# A nanobody on a pyrin domain

The surface this nanobody covers is a largely helical face of a pyrin domain-containing protein from Catarrhini, with a nonpolar patch bordered by charged side chains. Measured binding data play no part here; all structures and outcomes are predicted.

Target sequence: MTSPQLEWTLQTLLEQLNEDELKSFKSLLRALPLEDVLQQTRWSEVEEADGKKLAEILIHTSSENWIRSATVTVLEEMNLTELCKMAKAEMLVRPPP

Starting nanobody: QVQLVEYGGGSVQAGGYLRLSCVASGSTFTSLATGWYRQAPGKERELVASIFRSGITFYADSVKGRFTISRDNAKNTVYLQMNSLKPEDTAVYYCAAIYPHDPDDFYWGQGTQVTVSS

Co-folded model of the target and the binder:
Amino acid sequence: MTSPQLEWTLQTLLEQLNEDELKSFKSLLRALPLEDVLQQTRWSEVEEADGKKLAEILIHTSSENWIRSATVTVLEEMNLTELCKMAKAEMLVRPPP
Amino acid sequence: QVQLVEYGGGSVQAGGYLRLSCVASGSTFTSLATGWYRQAPGKERELVASIFRSGITFYADSVKGRFTISRDNAKNTVYLQMNSLKPEDTAVYYCAAIYPHDPDDFYWGQGTQVTVSS
Repeated sequence: MTSPQLEWTLQTLLEQLNEDELKSFKSLLRALPLEDVLQQTRWSEVEEADGKKLAEILIHTSSENWIRSATVTVLEEMNLTELCKMAKAEMLVRPPP
Repeated sequence: QVQLVEYGGGSVQAGGYLRLSCVASGSTFTSLATGWYRQAPGKERELVASIFRSGITFYADSVKGRFTISRDNAKNTVYLQMNSLKPEDTAVYYCAAIYPHDPDDFYWGQGTQVTVSS
């Protein structure tokens, strides 16, 4: 999956969260080891970000592996079972060798 | 309404150990996540270790193998065992947690000083 495809997938997942769920997602990200670029440059933008903006921030500040792992972990901890299944299916598939 | 209080900070020599406790009051729920963060003078606050409701844990690379986070839900307490302490571990340590009833805010403790001298 390319970075533009990953960004679109992430945006699609995040836009399915209601307002409270998006706030929870953002708060739980802070309990993960953030990559340096995100923490140092754009973390302040996260509080006000909608799902589209949050996807853009994460794609431009964090590795694809971190984004995949963080998204699945947080959705799982929020008990969002259907979104977590979708994230695992759409984001954790690796390109064939 | 949820209050977190840190215990166990202090001064030790390099190579020593400390155990921090984060005791929560005013909550009837296991946190969604609890983390230990630290802030050294002139630096930004950084995550040291976290434990999620499921029990999965995360550590900053700088503390892996030396620090261990654990939880006792019966006591509403999260611990940070800090072994093989180094002068660069000197910081104010804060615990913070997110709860299901107020998921859009971290609840923060007031912090406890850890000083590691050569």

Numbering is sequential along each chain, not by an antibody scheme. Every change is made in the binder, on the running best.

## CDR3 and the helix from Lys23 to Arg30

The first design puts alanine in place of Asp104, which forms a salt bridge with the target's Lys23. The variant is predicted to gain affinity and becomes the running best. Ala104 rests against Lys23 and hydrogen-bonds to Ser27 through its backbone, while the binder's Trp108 reaches Arg30. An exposed salt bridge may be worth less than this closer fit.

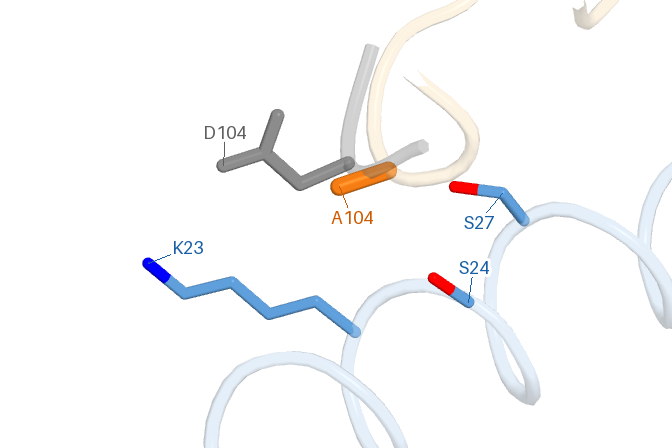
Alanine in place of Asp104, with the old side chain gray, the new one orange and the target's Lys23, Ser24 and Ser27 blue. Throughout, dashed lines are the polar contacts of just the one model drawn; only those that persist from model to model count as bonds in the text.

Next comes methionine in place of Phe106, which lies against the target's Ser27 and Arg30. In the model, it performs on par with the running best and is set aside. Methionine keeps only the Arg30 contact, so the ring seems dispensable.

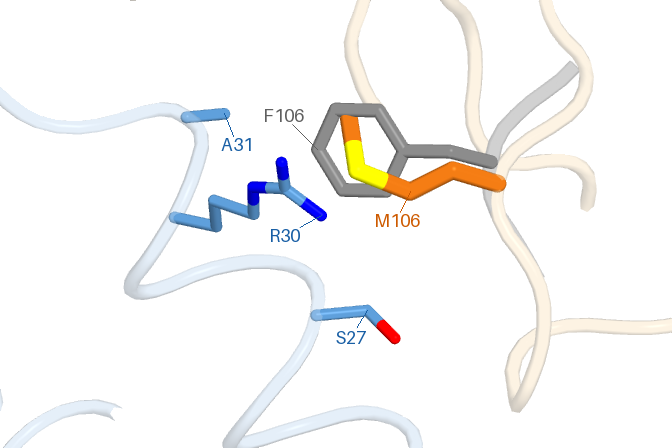
Methionine in place of Phe106, beside the target's Ser27, Arg30 and Ala31.

Methionine in place of Phe106 returns, with asparagine in place of Ile56, which grazes the target's Glu77, and serine in place of Asp102, which has no lasting contact. This design shows improved predicted binding, and all three changes are carried forward. Met106 meets Arg30, Ser102 stays free, and Asn56 hydrogen-bonds to Glu77. An amide suits a carboxylate, but its contribution is not isolated.

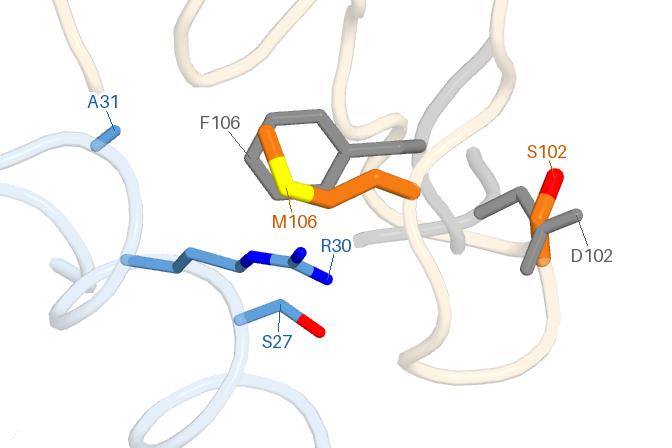
Methionine in place of Phe106 and serine in place of Asp102, with the target's Ser27, Arg30 and Ala31.

## The patch from Leu28 to Pro33 and its edges

In CDR2, Phe52 covers the target's Leu28, Ala31, Leu32 and Glu77, and Phe58 covers its Leu32, Pro33 and Thr73. With tyrosine in place of Phe52 and isoleucine in place of Phe58, the computed association is weaker than in the running best. Tyr52 adds Thr73, but Ile58 loses it, and the binder's Trp108 leaves Arg30. The binder's Asp105 also nears the target's like-charged Glu47. Isoleucine may cover the patch less well than a ring, though either change could be responsible.

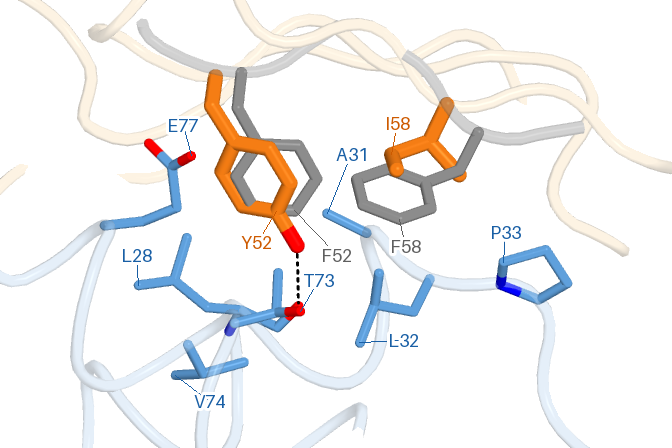
Tyrosine in place of Phe52 and isoleucine in place of Phe58, around the target's Leu32, Pro33 and Thr73.

The binder's own Leu32, in CDR1, touches the target's Leu28, and its Ser54 hydrogen-bonds to Glu77. A design with isoleucine in place of Leu32 and threonine in place of Ser54 is predicted to be neither stronger nor weaker, and is not kept. Both interactions survive, probably because a greasy side chain and a hydroxyl are preserved.

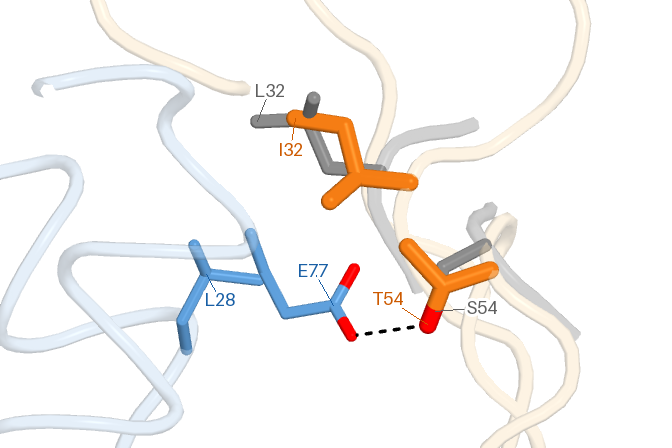
Isoleucine in place of Leu32 and threonine in place of Ser54, with the target's Leu28 and Glu77.

Isoleucine in place of Leu32 and tyrosine in place of Phe52, both facing the target's Leu28, now join serine in place of Asp105, which brushes Ser27. The predicted effect is negligible, so the running best stands. Ser105 makes no steady contact, while Tyr52 keeps the ring's packing and hydrogen-bonds to the backbone of the target's Leu28 and Ala31. Tyrosine can evidently fit, which shifts suspicion for the earlier loss toward Ile58.

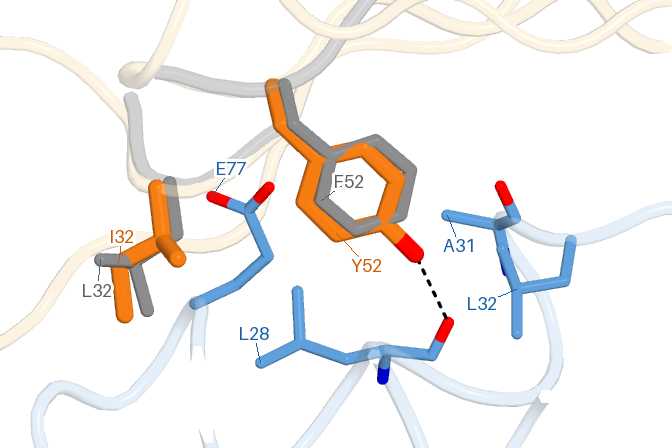
Tyrosine in place of Phe52 and isoleucine in place of Leu32, near the target's Leu28, Ala31, Leu32 and Glu77.

In CDR3, leucine goes in place of Ile98, which sits on the target's Ser27 and Leu28, and glutamine in place of Ala104, now only skimming Lys23, Ser24 and Ser27. The variant is expected to keep the affinity of the running best and is not adopted. Leu98 adds Ser24, Gln104 has no steady partner, and the binder's Met106 leaves Arg30. Gains and losses may cancel.

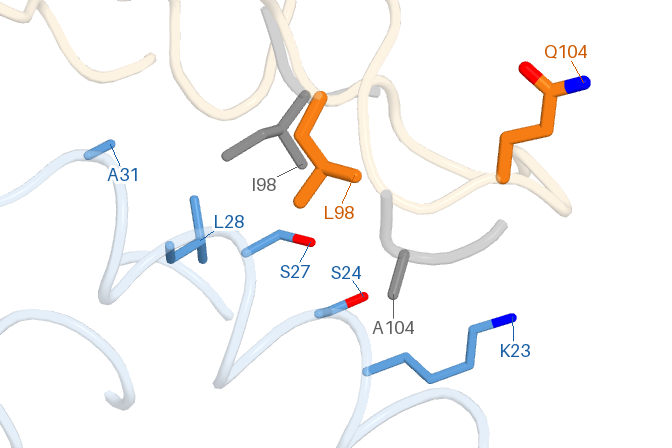
Leucine in place of Ile98 and glutamine in place of Ala104, along the target's Lys23, Ser24, Ser27 and Leu28.

Another design has valine in place of the binder's Leu32 and lysine in place of Met106, which contact the target's Leu28 and Arg30 respectively. It is computed to perform worse than the running best. Val32 loses Leu28, Lys106 brings positive charge beside Arg30, and the binder's Ser54 and Asn56 release Glu77. Repulsion and lost packing are both plausible causes.

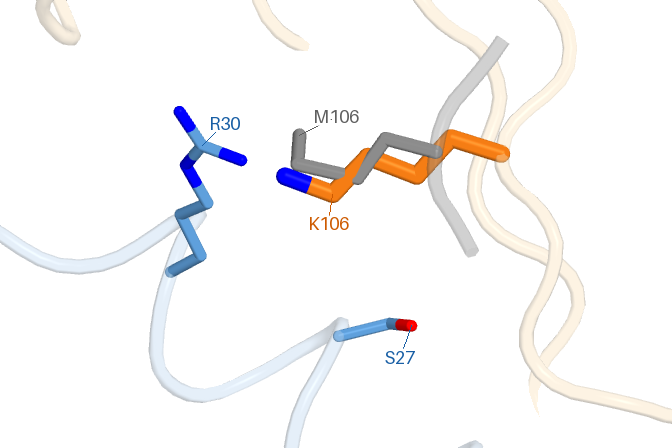
Lysine in place of Met106, beside the target's Ser27 and Arg30.

The binder's Ser50 touches the target's Ala31 and hydrogen-bonds to its backbone. Isoleucine in place of Ser50 is combined with tyrosine in place of both Leu32 and Phe52, the binder residues lying on Leu28. The design shows greatly reduced predicted binding. No reliable pose emerges; since Tyr52 was tolerated before, crowding at position 32 or 50 seems likelier.

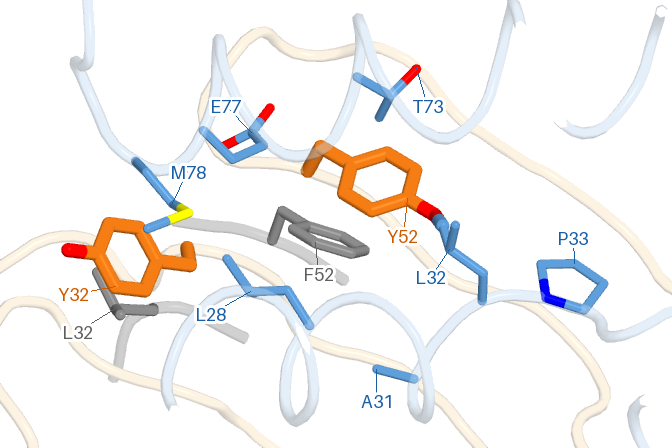
Tyrosine in place of both Phe52 and Leu32, with the target's Leu28, Ala31, Leu32 and Glu77.

Valine in place of Ser50 and histidine in place of Phe52 alter two residues that meet the target's Ala31. The modelled association is far weaker than in the running best. Again the pose is uncertain. Valine lacks the hydroxyl and histidine is more polar than phenylalanine, so either could upset the fit.

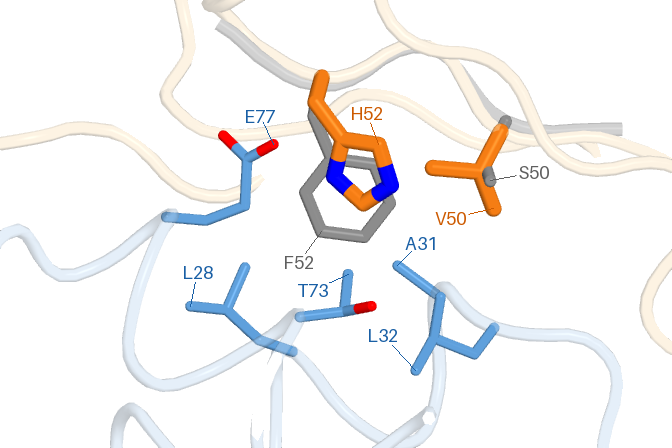
Histidine in place of Phe52 and valine in place of Ser50, laid onto the earlier pose by the target's Leu28, Ala31 and Leu32.

## Glu77 and the surrounding binder loops

Alanine in place of Ser50 and isoleucine in place of Ser54 remove hydroxyls that bond to the target's Ala31 and Glu77. This variant is predicted to be much the weaker binder. Ala50 still touches Ala31, Ile54 only grazes Glu76 and Glu77, and the binder's Asn56 lets go of Glu77. A new salt bridge from its Arg53 to Glu77 apparently cannot offset the lost hydrogen bonds.

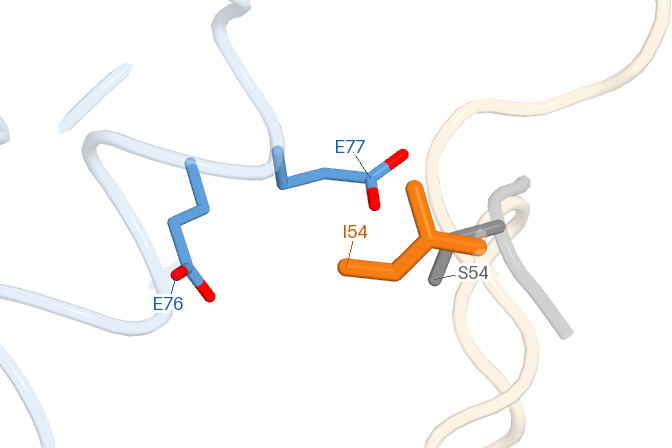
Isoleucine in place of Ser54, near the target's Glu76 and Glu77.

Isoleucine in place of Thr30 changes a CDR1 residue with no steady target contact. It has essentially no predicted effect and is not retained. Ile30 also stays clear of the target, which probably explains the indifference.

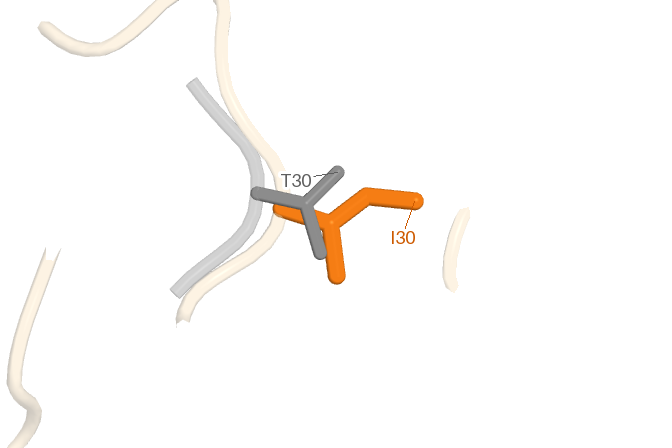
Isoleucine in place of Thr30, with no target residue close enough to draw.

Then come tyrosine in place of Asn56, a partner of the target's Glu77; leucine in place of Ile98, on Ser27 and Leu28; and aspartate in place of Ala104, near Lys23. The design is expected to lose a great deal of affinity. Leu98 packs as before, but Tyr56 gives up the hydrogen bond. Asp104 regains Lys23 while approaching the target's Asp20, a repulsion that may also explain why alanine was favored there.

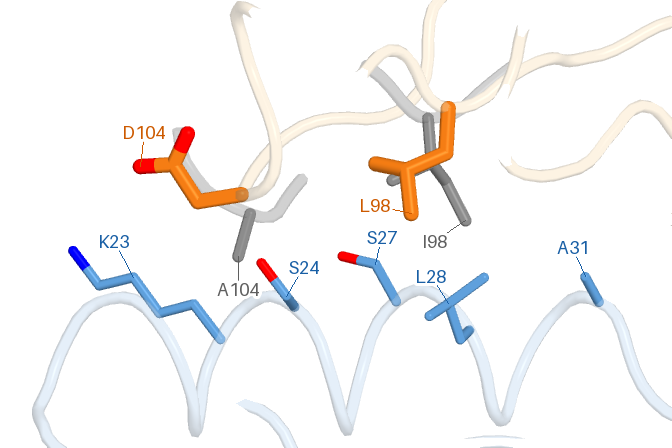
Leucine in place of Ile98 and aspartate in place of Ala104, along the target's Lys23, Ser24, Ser27 and Leu28.

Proline goes in place of Phe52, on the nonpolar patch, and arginine in place of Met106, on the target's Arg30. In the model, the variant performs far worse than the running best. It finds no dependable pose. Losing the aromatic ring and facing arginine with arginine could each contribute.

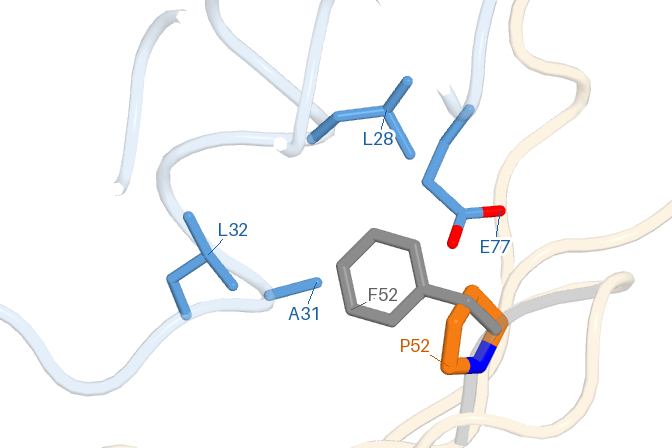
Proline in place of Phe52, laid onto the earlier pose by the target's Leu28, Ala31, Leu32 and Glu77.

Arginine in place of Ser54 replaces a hydrogen-bond donor to the target's Glu77. Predicted binding is about unchanged, and the running best stays. Arg54 lies against Glu76 and Glu77; the binder's Asn56 loses its bond, but Arg53 forms a salt bridge to Glu77. Positive charge near these acids may compensate.

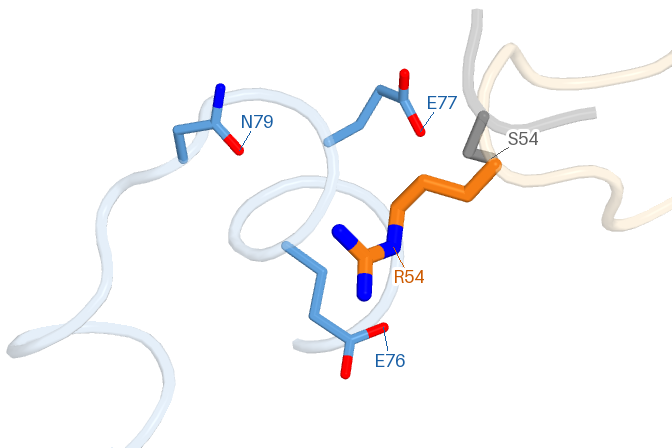
Arginine in place of Ser54, near the target's Glu76, Glu77 and Asn79.

## The CDR2 strands and the CDR3 tip

One design combines methionine in place of the binder's Leu32, on the target's Leu28; leucine in place of Phe58, on its Leu32, Pro33 and Thr73; and aspartate in place of Tyr59, which skims Pro33. The computed association is far weaker. Met32 leaves Leu28, Leu58 hardly reaches the patch, and Asp59 still skims Pro33. The binder's Ser54 and Asn56 both release Glu77, suggesting that poorer packing unsettles the whole loop.

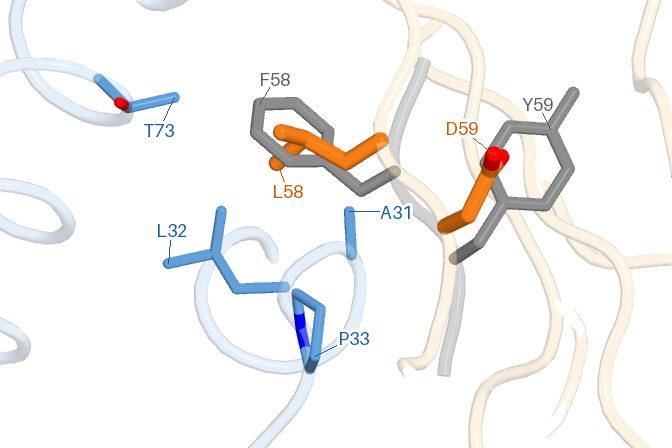
Leucine in place of Phe58 and aspartate in place of Tyr59, by the target's Ala31, Leu32, Pro33 and Thr73.

Isoleucine in place of Ser50, the partner of the target's Ala31 backbone, is now tried alone. It is predicted to be by far the weaker binder. No trustworthy pose results, so this change suffices for the damage. Every design lacking Ser50 fares badly, even with small alanine, suggesting that the hydroxyl matters as well as size.

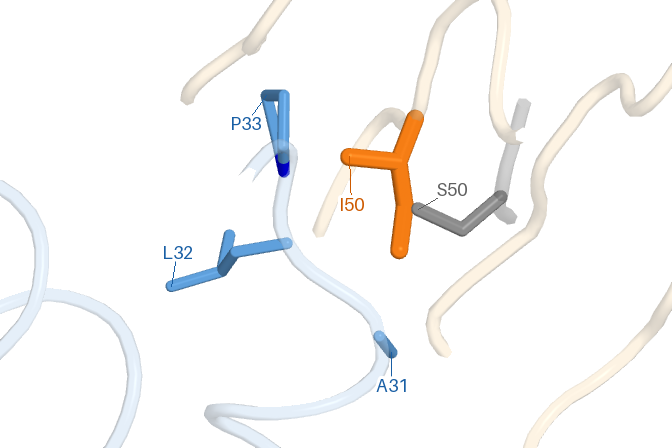
Isoleucine in place of Ser50, by the target's Ala31, Leu32 and Pro33.

Isoleucine in place of Thr57 and glycine in place of His101 alter residues with no steady target contact. The pair is predicted to be favorable and becomes the running best. Ile57 stays clear and Gly101 just brushes the target's Ser24, but the binder's Ser102 now meets Asp20 and the Ala104 backbone bonds to Ser24. Glycine may let CDR3 settle closer, though neither change is tested alone.

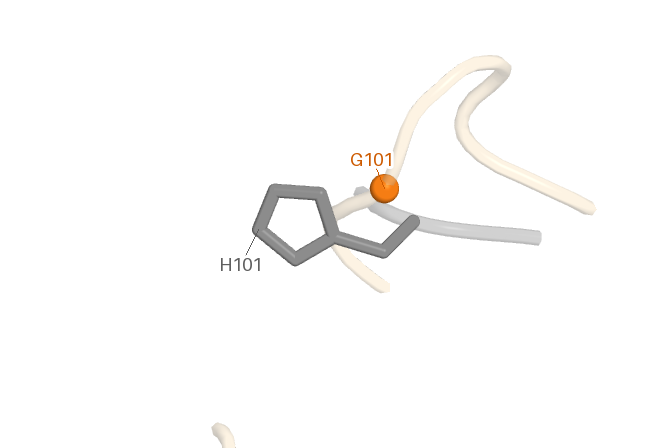
Glycine in place of His101, with no target residue close enough to draw.

## The whole interface

That design is the overall best, with a confidently modelled interface and much better predicted binding than the start. It carries Asn56, Ile57, Gly101, Ser102, Ala104 and Met106.

Final nanobody: QVQLVEYGGGSVQAGGYLRLSCVASGSTFTSLATGWYRQAPGKERELVASIFRSGNIFYADSVKGRFTISRDNAKNTVYLQMNSLKPEDTAVYYCAAIYPGSPADMYWGQGTQVTVSS

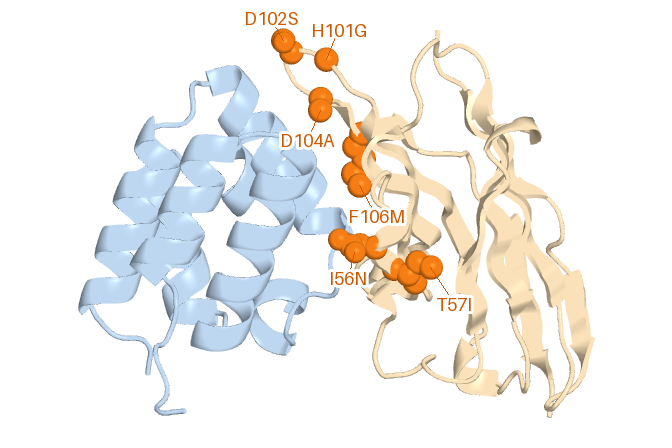
The final complex, with the target pale blue, the binder pale orange and side chains that differ from the start as orange spheres.

The predictions favor serine at binder position 50, bonded to the target's Ala31 backbone, flanked by phenylalanine or tyrosine at 52 and phenylalanine at 58 over the nonpolar patch. Leucine or isoleucine suits binder positions 32 and 98, near the target's Leu28. Its Glu77 is best met by hydrogen-bond donors: serine or threonine at 54, with arginine tolerated, and asparagine at 56. The unchanged framework residues Tyr37, Arg45, Leu47 and Trp108 complete the interface.

In CDR3, the predictions favor small, uncharged residues at 101, 102 and 104, and methionine or phenylalanine at 106 against the target's Arg30. They argue most clearly against bulk at 50 and aspartate at 104. On the evidence of combined changes, they also disfavor positive charge at 106, greasy side chains facing Glu77, and giving up the nonpolar ring at 52 or 58.